# A nanobody against a winged helix-turn-helix protein

The target is a winged helix-turn-helix domain-containing protein from Aurantimonas coralicida, possibly just one domain of it. The site centers on a helix near the N-terminus and takes in neighboring helix ends and loops.

Target: MIGREDLWAEIILNLYVGRDSAISIARLIERIRAHGSSDYSRLGLSTVRAHIIGLQKAGFGILTSPRVGVWMAADDDERLDVIEELRGQVHALERRMAAINQGKCALRTCRAELPEKVLRRRGLYCSPGHRYQAAIGRGKS

Starting nanobody: EVQLVESGGGLVQTGDSLRLSCAASGSTSGIYVMAWFRQAPGKQRELVARVFRSGDIYYADFAKVRFTISRDTAKQTVYLQMSSLRPEDTAVYYCAVITRNRLYWGQGTQVTVSS

Predicted complex (target, then binder):
Amino acid sequence: MIGREDLWAEIILNLYVGRDSAISIARLIERIRAHGSSDYSRLGLSTVRAHIIGLQKAGFGILTSPRVGVWMAADDDERLDVIEELRGQVHALERRMAAINQGKCALRTCRAELPEKVLRRRGLYCSPGHRYQAAIGRGKS
Amino acid sequence: EVQLVESGGGLVQTGDSLRLSCAASGSTSGIYVMAWFRQAPGKQRELVARVFRSGDIYYADFAKVRFTISRDTAKQTVYLQMSSLRPEDTAVYYCAVITRNRLYWGQGTQVTVSS
């Protein structure tokens, strides 16, 4: 029987400290299976990824990077480096969304041409009110 | 918060035994894993053994025969009994505990095994 706390412990205990000691999620699964009972035989990549996100949200210092893998943070410099990487990914996604939107309000019921001030900051909505409406429309269906 | 105090390290000879202790204090009711790690110079810190609140125990392959982990739940203390020590067991040994939201490390205790 596998509880969430036991799996979280196995993830934590099978990671190494420091970015240079990062491993892939596949390798992490192999190490967990060597530690645990046969109940981990069905442990998959997506499940472990979801648990790593849960561990991060719970305050554990687990870091990930697509080209590097997963590891326990050695220090705050590693934490800040990952935060900078994530911030860059957010900016890249914002640029892509702005390009796809071709200068129009991203609210389905609006689509008006965006003011130059909004375009200059790569915004997607003509007003904060329209951004809010888009967000709650998706949550309320 | 949890504070960890390790003891029992030292200089010994090949074949000797040592018992390491780690006492946890502070907000200890949330501890569900207690573990020992070791780190030799220039090497990765590696798991030696761990014990779950349920009593479930795991040992690394190098430790399975020669080391025994145990815990005293009343004292919130975890022990590592090491026997038939070899020079390759020379390392700093770290106690670790896991709560719901944090991994805590002790400051480490040196074990040196001379030939």

Numbering is sequential along each chain and follows no antibody scheme. All structures and outcomes here are predictions, and no binding was measured.

Initially, the binder's F37, L47, I98 and L103 cover the target's I12 and L13, while its Y32, R50 and F52 reach target E5, E10 and D6, respectively. Each design adds mutations to the reference, the best binder so far.

## Around target E10, L13 and H35

Once R50F+F52Y+L103Y is introduced, the binder is predicted to become much weaker. In the reference, R50 of CDR2 forms a salt bridge with target E10, F52 rests on target D6, A9 and E10, and L103 of CDR3 touches target I12. The variant has no reliable pose to inspect. Phenylalanine cannot pair with glutamate, which is one plausible cost.

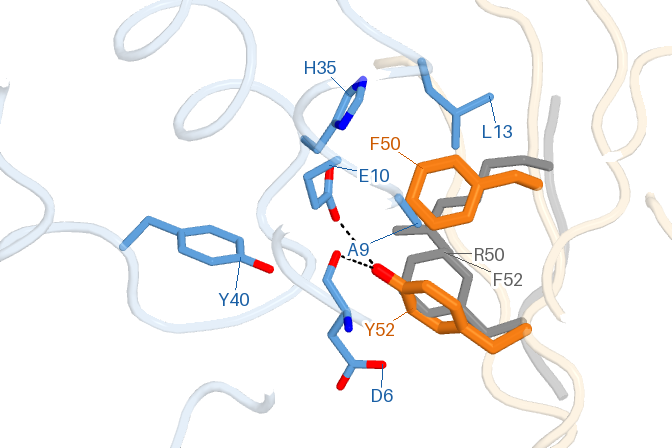
F52Y and R50F near target D6, A9, E10 and L13, with old side chains gray, new ones orange and target residues blue. Dashes in these pictures mark polar contacts in a single prediction; only those that persist from model to model count as bonds in the text.

The model says Y32K+R50Q+L103W greatly weakens the interface. Again the binder cannot be placed with confidence. These mutations remove the CDR1 ring lying on target E5, neutralize the partner of target E10 and add bulk beside target I12. Both designs so far change binder positions 50 and 103, so their effects cannot be separated.

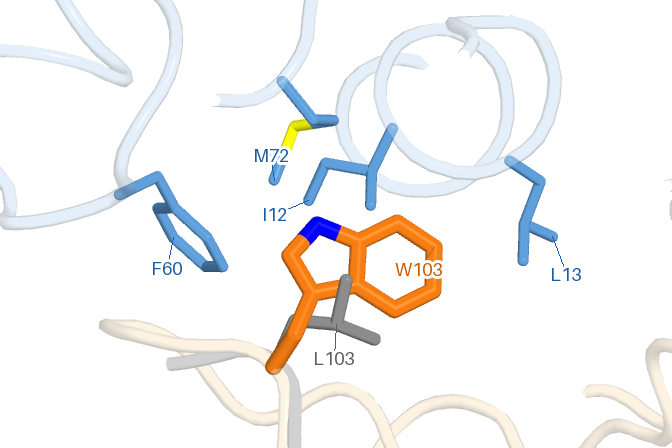
L103W, laid onto the earlier pose, near target I12, L13, F60 and M72.

The A35S+Y58F change is expected to hurt binding. Binder A35 only grazes target L13, while Y58 of CDR2 packs and hydrogen-bonds against target H35. The new pose is uncertain, but losing that hydroxyl, or putting a polar serine beside leucine, could be responsible.

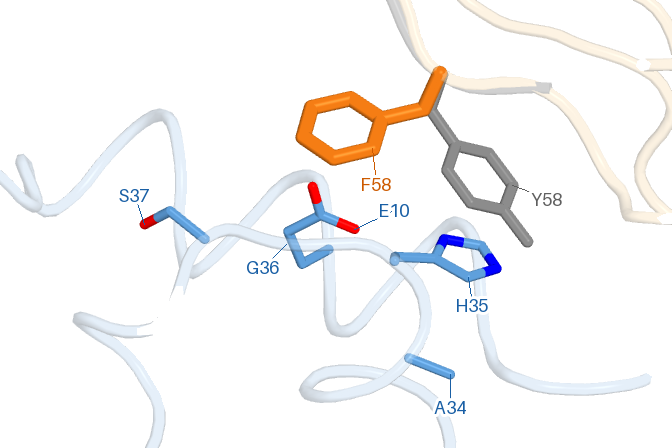
Y58F, laid onto the earlier pose, near target A34, H35 and G36.

As a result of Y58R, predicted affinity rises. The arginine trades tyrosine's contacts with target H35 for a salt bridge to target E10 and a hydrogen bond to target Y40. Binder F52 loses some packing, but a long, positive side chain seems to suit this acidic neighborhood. This design becomes the reference.

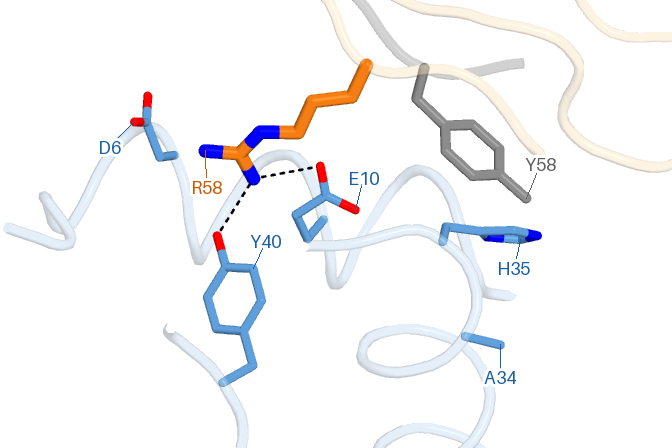
Y58R among target E10, H35 and Y40.

## The F60 patch and the acidic helix

With Y59W+I98M+R102D, the modelled interface is likely worse than the reference's. Binder positions 59 and 102 remain marginal, near target H35 and F60. In CDR3, I98 fits among target A9, I12, L13 and F60; methionine picks up target W8 but lets go of L13. Branched isoleucine may fill this hydrophobic patch better, though the other mutations could contribute.

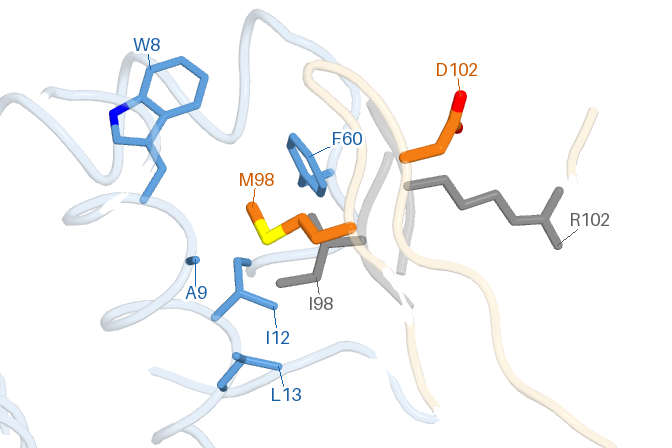
I98M and R102D near target W8, A9, I12, L13 and F60.

Y32W+F52Y+N101V probably leaves the binder holding the target more tightly, by prediction. Where Y32 only packed on target E5, the larger indole hydrogen-bonds to it and extends to target W8 and F60. Binder Y52 adds packing and a hydrogen bond at target E10, while V101 stays peripheral. Binder V33 also gains contact with target L13. The tryptophan's broad coverage is an attractive explanation, but the credit is shared, and all three mutations are carried forward.

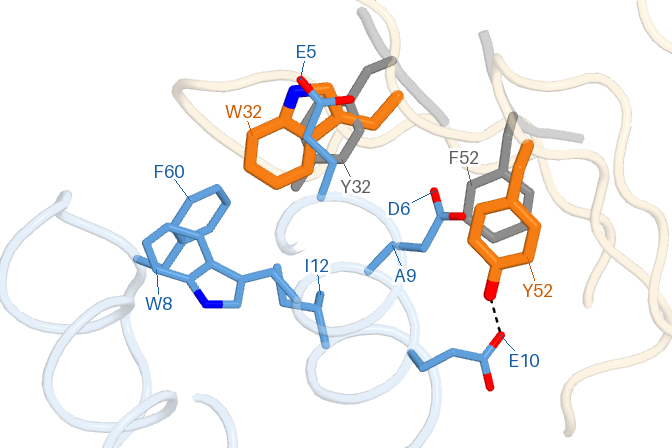
Y32W and F52Y against target E5, W8, E10 and F60.

Once W32R+R58W is in place, predicted binding becomes far weaker. R32 makes a salt bridge with target E5 but abandons target W8 and F60. W58 moves from target Y40 to H35, and binder V33 and A35 lose their packing on the helix. The added charge pairing apparently cannot offset what is lost.

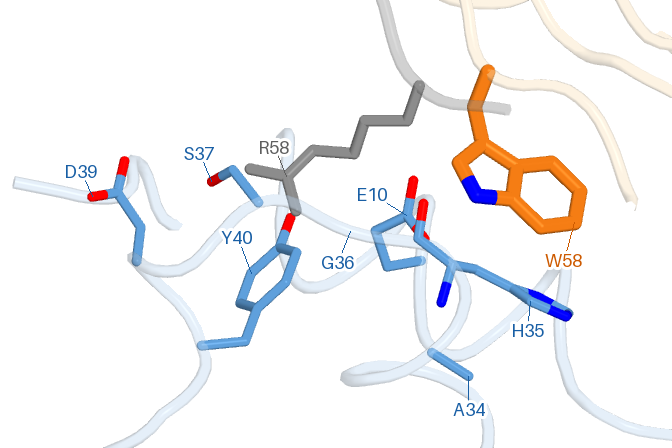
R58W near target H35, S37, D39 and Y40.

According to the model, R100K+R102G strengthens the interface. Both CDR3 positions only skim the target near F60, before and after, so their contacts do not explain the gain. Elsewhere, binder L47 now packs on target H35 and binder R58 on target S37, perhaps through a small shift in pose. This is the new reference, in which R58 also hydrogen-bonds to target S37 and forms a salt bridge with target D39.

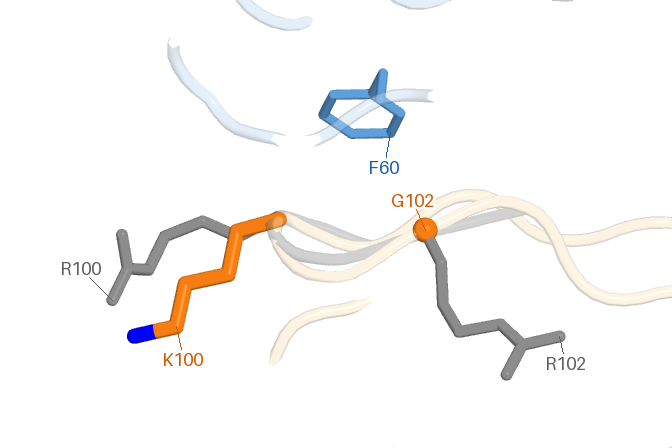
R100K and R102G beside target F60.

## CDR2 and the target's S37–Y40 loop

The W32N+Y52F+R58V change is predicted to hurt binding badly. N32 keeps only a hydrogen bond to the backbone of target E5, and F52 cannot hydrogen-bond to target E10. Short, neutral V58 touches target H35 and S37 but loses D39 and Y40. Binder V33 and A35 also leave target L13, suggesting a loosening across the site.

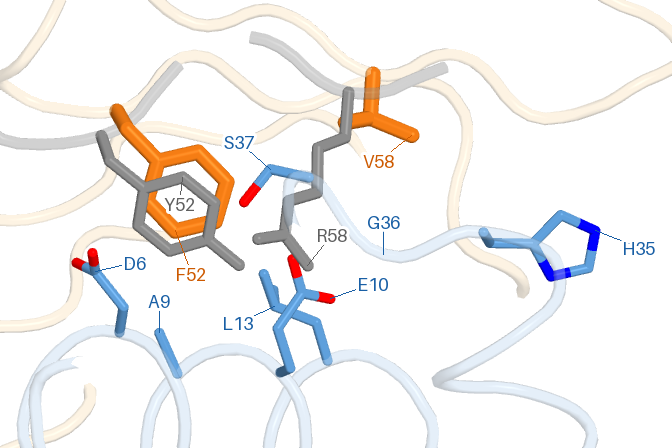
Y52F and R58V near target D6, E10, H35 and S37.

With Y52F+R58K+G102H, computed affinity is lost. K58 preserves the bonds to target S37 and D39 but lacks arginine's packing on S37 and Y40, as might be expected without the flat guanidinium group. F52 loses target A9 and the hydrogen bond to target E10. H102 hardly touches the target.

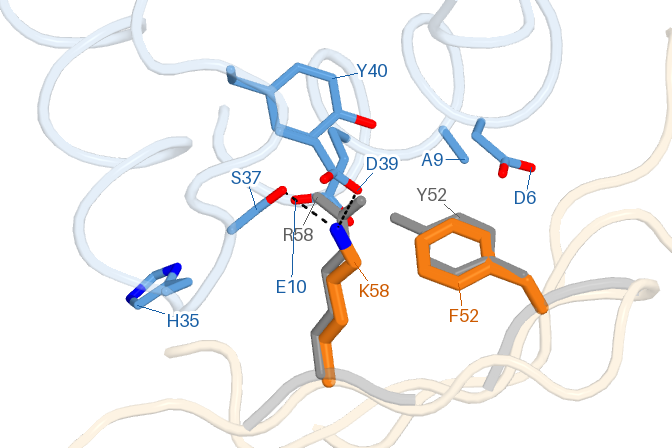
R58K and Y52F near target E10, S37, D39 and Y40.

The interface predicted for Y52F+G102H is likely poorer than the reference's. F52 gives up the same contacts, and binder R58, although retained, stops packing on target S37. A loss therefore occurs even without the lysine. H102 still only brushes target F60.

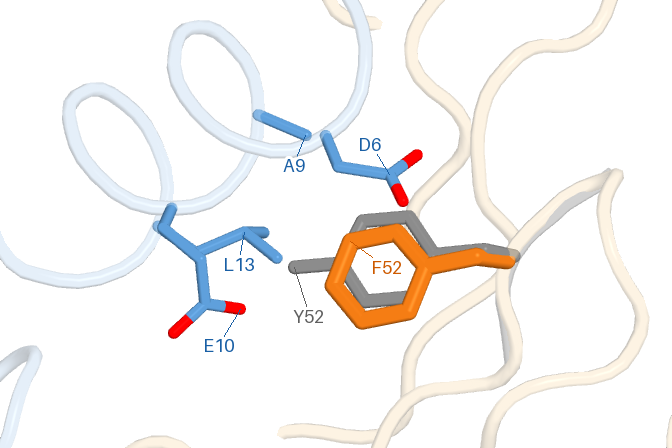
Y52F against target D6, A9 and E10.

R58K+V101P probably loosens the binder's modelled grip. K58 keeps only the salt bridge to target D39, losing target S37 and Y40. P101 gains packing on target G59, but proline restricts the backbone and may bend CDR3 unfavorably. Either mutation could carry the cost.

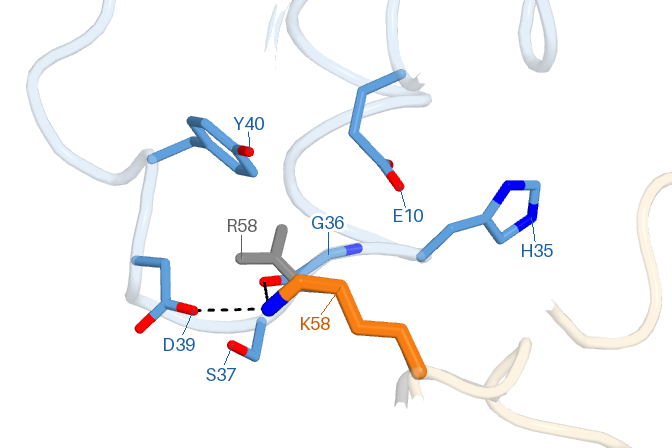
R58K beside target S37, D39 and Y40.

Once Y52F+V101P is introduced, the binder is predicted to be weaker. F52 keeps all of tyrosine's packing and loses only the hydrogen bond to target E10. P101 again meets target G59, while binder R58 detaches from target S37, hinting that these mutations are felt some distance away.

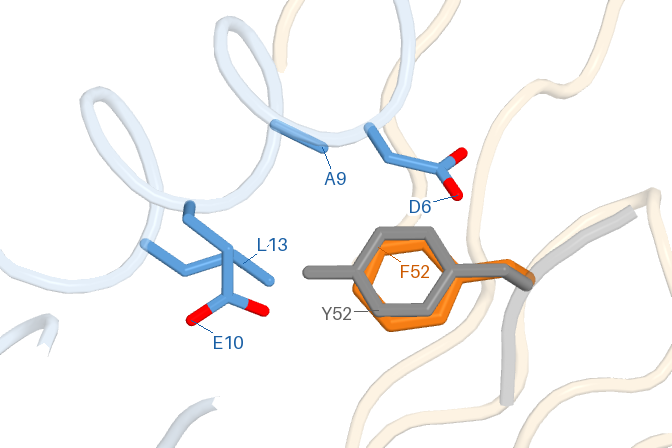
Y52F over target D6, A9, E10 and L13.

## CDR2 at target D6 and E10

The model says Y52F+D56S leaves the interface about as strong as before. Binder D56 sits near the like-charged target D6, and serine removes that potential repulsion while making little contact. F52 keeps its packing without the hydrogen bond, and binder R58 loses packing on target S37. The two mutations might cancel, or both might matter little.

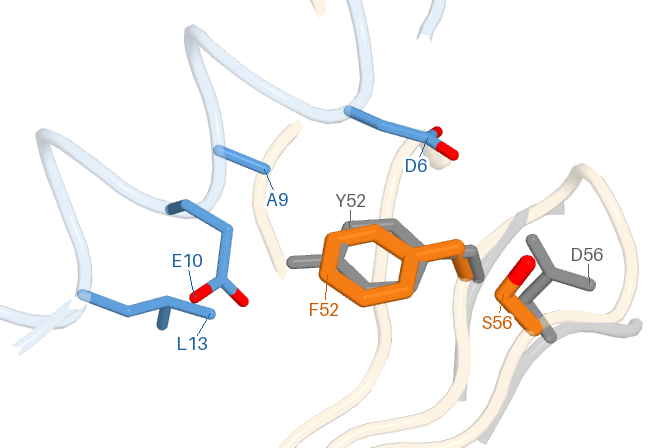
Y52F and D56S near target D6, A9 and E10.

The Y52F change alone is predicted to be roughly neutral for binding. The ring still covers target D6, A9 and E10, so the hydrogen bond to E10 appears dispensable. It follows that D56S offers little, and that G102H and V101P are the likelier causes of the losses when each was paired with Y52F. The reference keeps Y52.

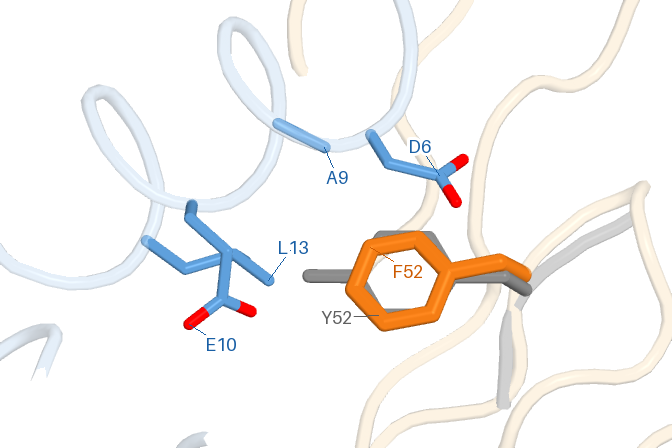
Y52F alone, with target D6, A9, E10 and L13.

As a result of R58K+G102H, expected affinity falls. K58 now touches only target G36, and binder R50 loses a hydrogen bond to target H35. H102 remains marginal. Lysine's contacts vary from design to design, suggesting a poorer fit than arginine's, but G102H is already suspect and may account for the drop.

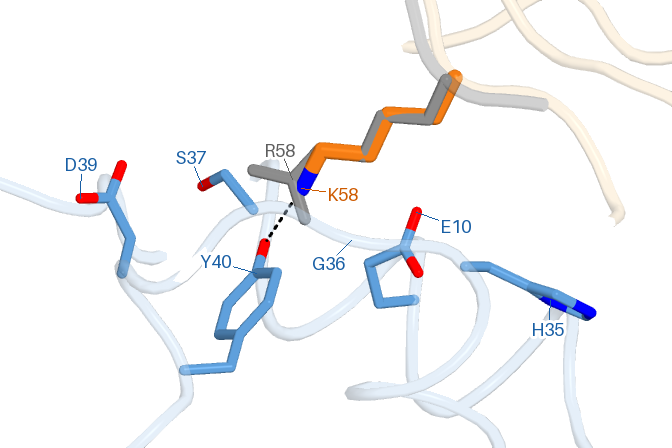
R58K near target G36, S37, D39 and Y40.

## CDR1 at target E5 and W8

With W32F+T99S, the computed interface is likely worse than the reference's. F32 packs on target E5 and A9, but lacks the indole NH for hydrogen bonding and misses target W8 and F60. Position 99 in CDR3 barely reaches the target either way. Binder V33 loses target L13, and binder R50 its bond to target H35. A smaller aromatic ring may be insufficient here.

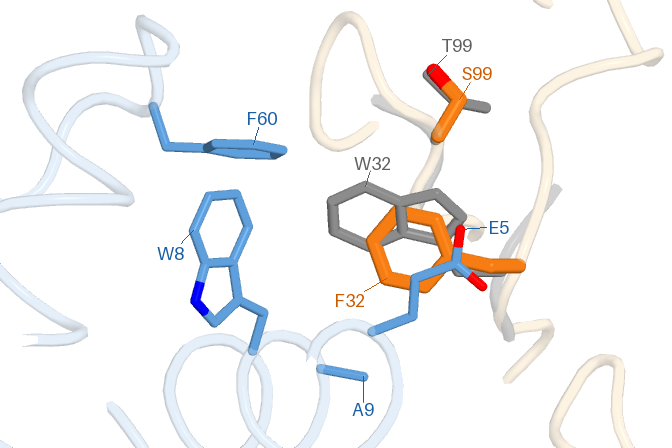
W32F and T99S near target E5, W8, A9 and F60.

W32I+Y52F+R58K probably leaves the binder much less tightly bound in the model. I32 touches only target E5, F52 keeps its packing, and K58 leaves the target loop for H35. Binder K100 gains a salt bridge with target E5, but binder V33, A35 and L47 all lose contacts. With Y52F neutral on its own, suspicion falls on positions 32 and 58.

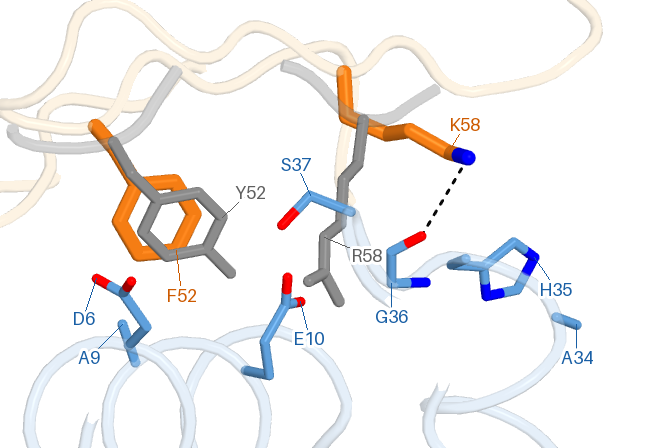
Y52F and R58K near target D6, E10, H35 and S37.

## The whole interface

The best design carries Y32W+F52Y+Y58R+R100K+N101V+R102G. It is predicted to bind far better than the starting nanobody, with moderate confidence in the modelled interface.

Final nanobody: EVQLVESGGGLVQTGDSLRLSCAASGSTSGIWVMAWFRQAPGKQRELVARVYRSGDIRYADFAKVRFTISRDTAKQTVYLQMSSLRPEDTAVYYCAVITKVGLYWGQGTQVTVSS

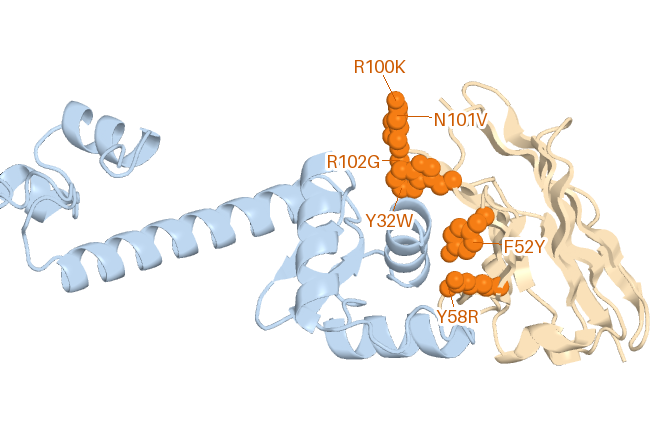
The final complex, with the target pale blue, the binder pale orange and side chains that differ from the start as orange spheres.

The predictions favor a hydrophobic core over target A9, I12, L13 and F60, supplied by binder V33, A35, F37, L47, I98 and L103. Around it, positive side chains meet the target's acids: R50 pairs with E10, R53 with E5, and R58 with D39. Arginine at binder position 58 has the clearest support, since it improves the prediction on its own.

At binder position 32, the predictions favor tryptophan, which spans target E5, W8 and F60. Every design replacing it fares worse, though always with other mutations present. Position 52 takes either tyrosine or phenylalanine, so the ring seems to matter more than the hydroxyl. At the CDR3 tip, K100, V101 and G102 are favored despite making little contact.

On this evidence, avoid smaller side chains at 32, proline at 101 and histidine at 102, and be wary of replacing R50 or R58, even with lysine at 58.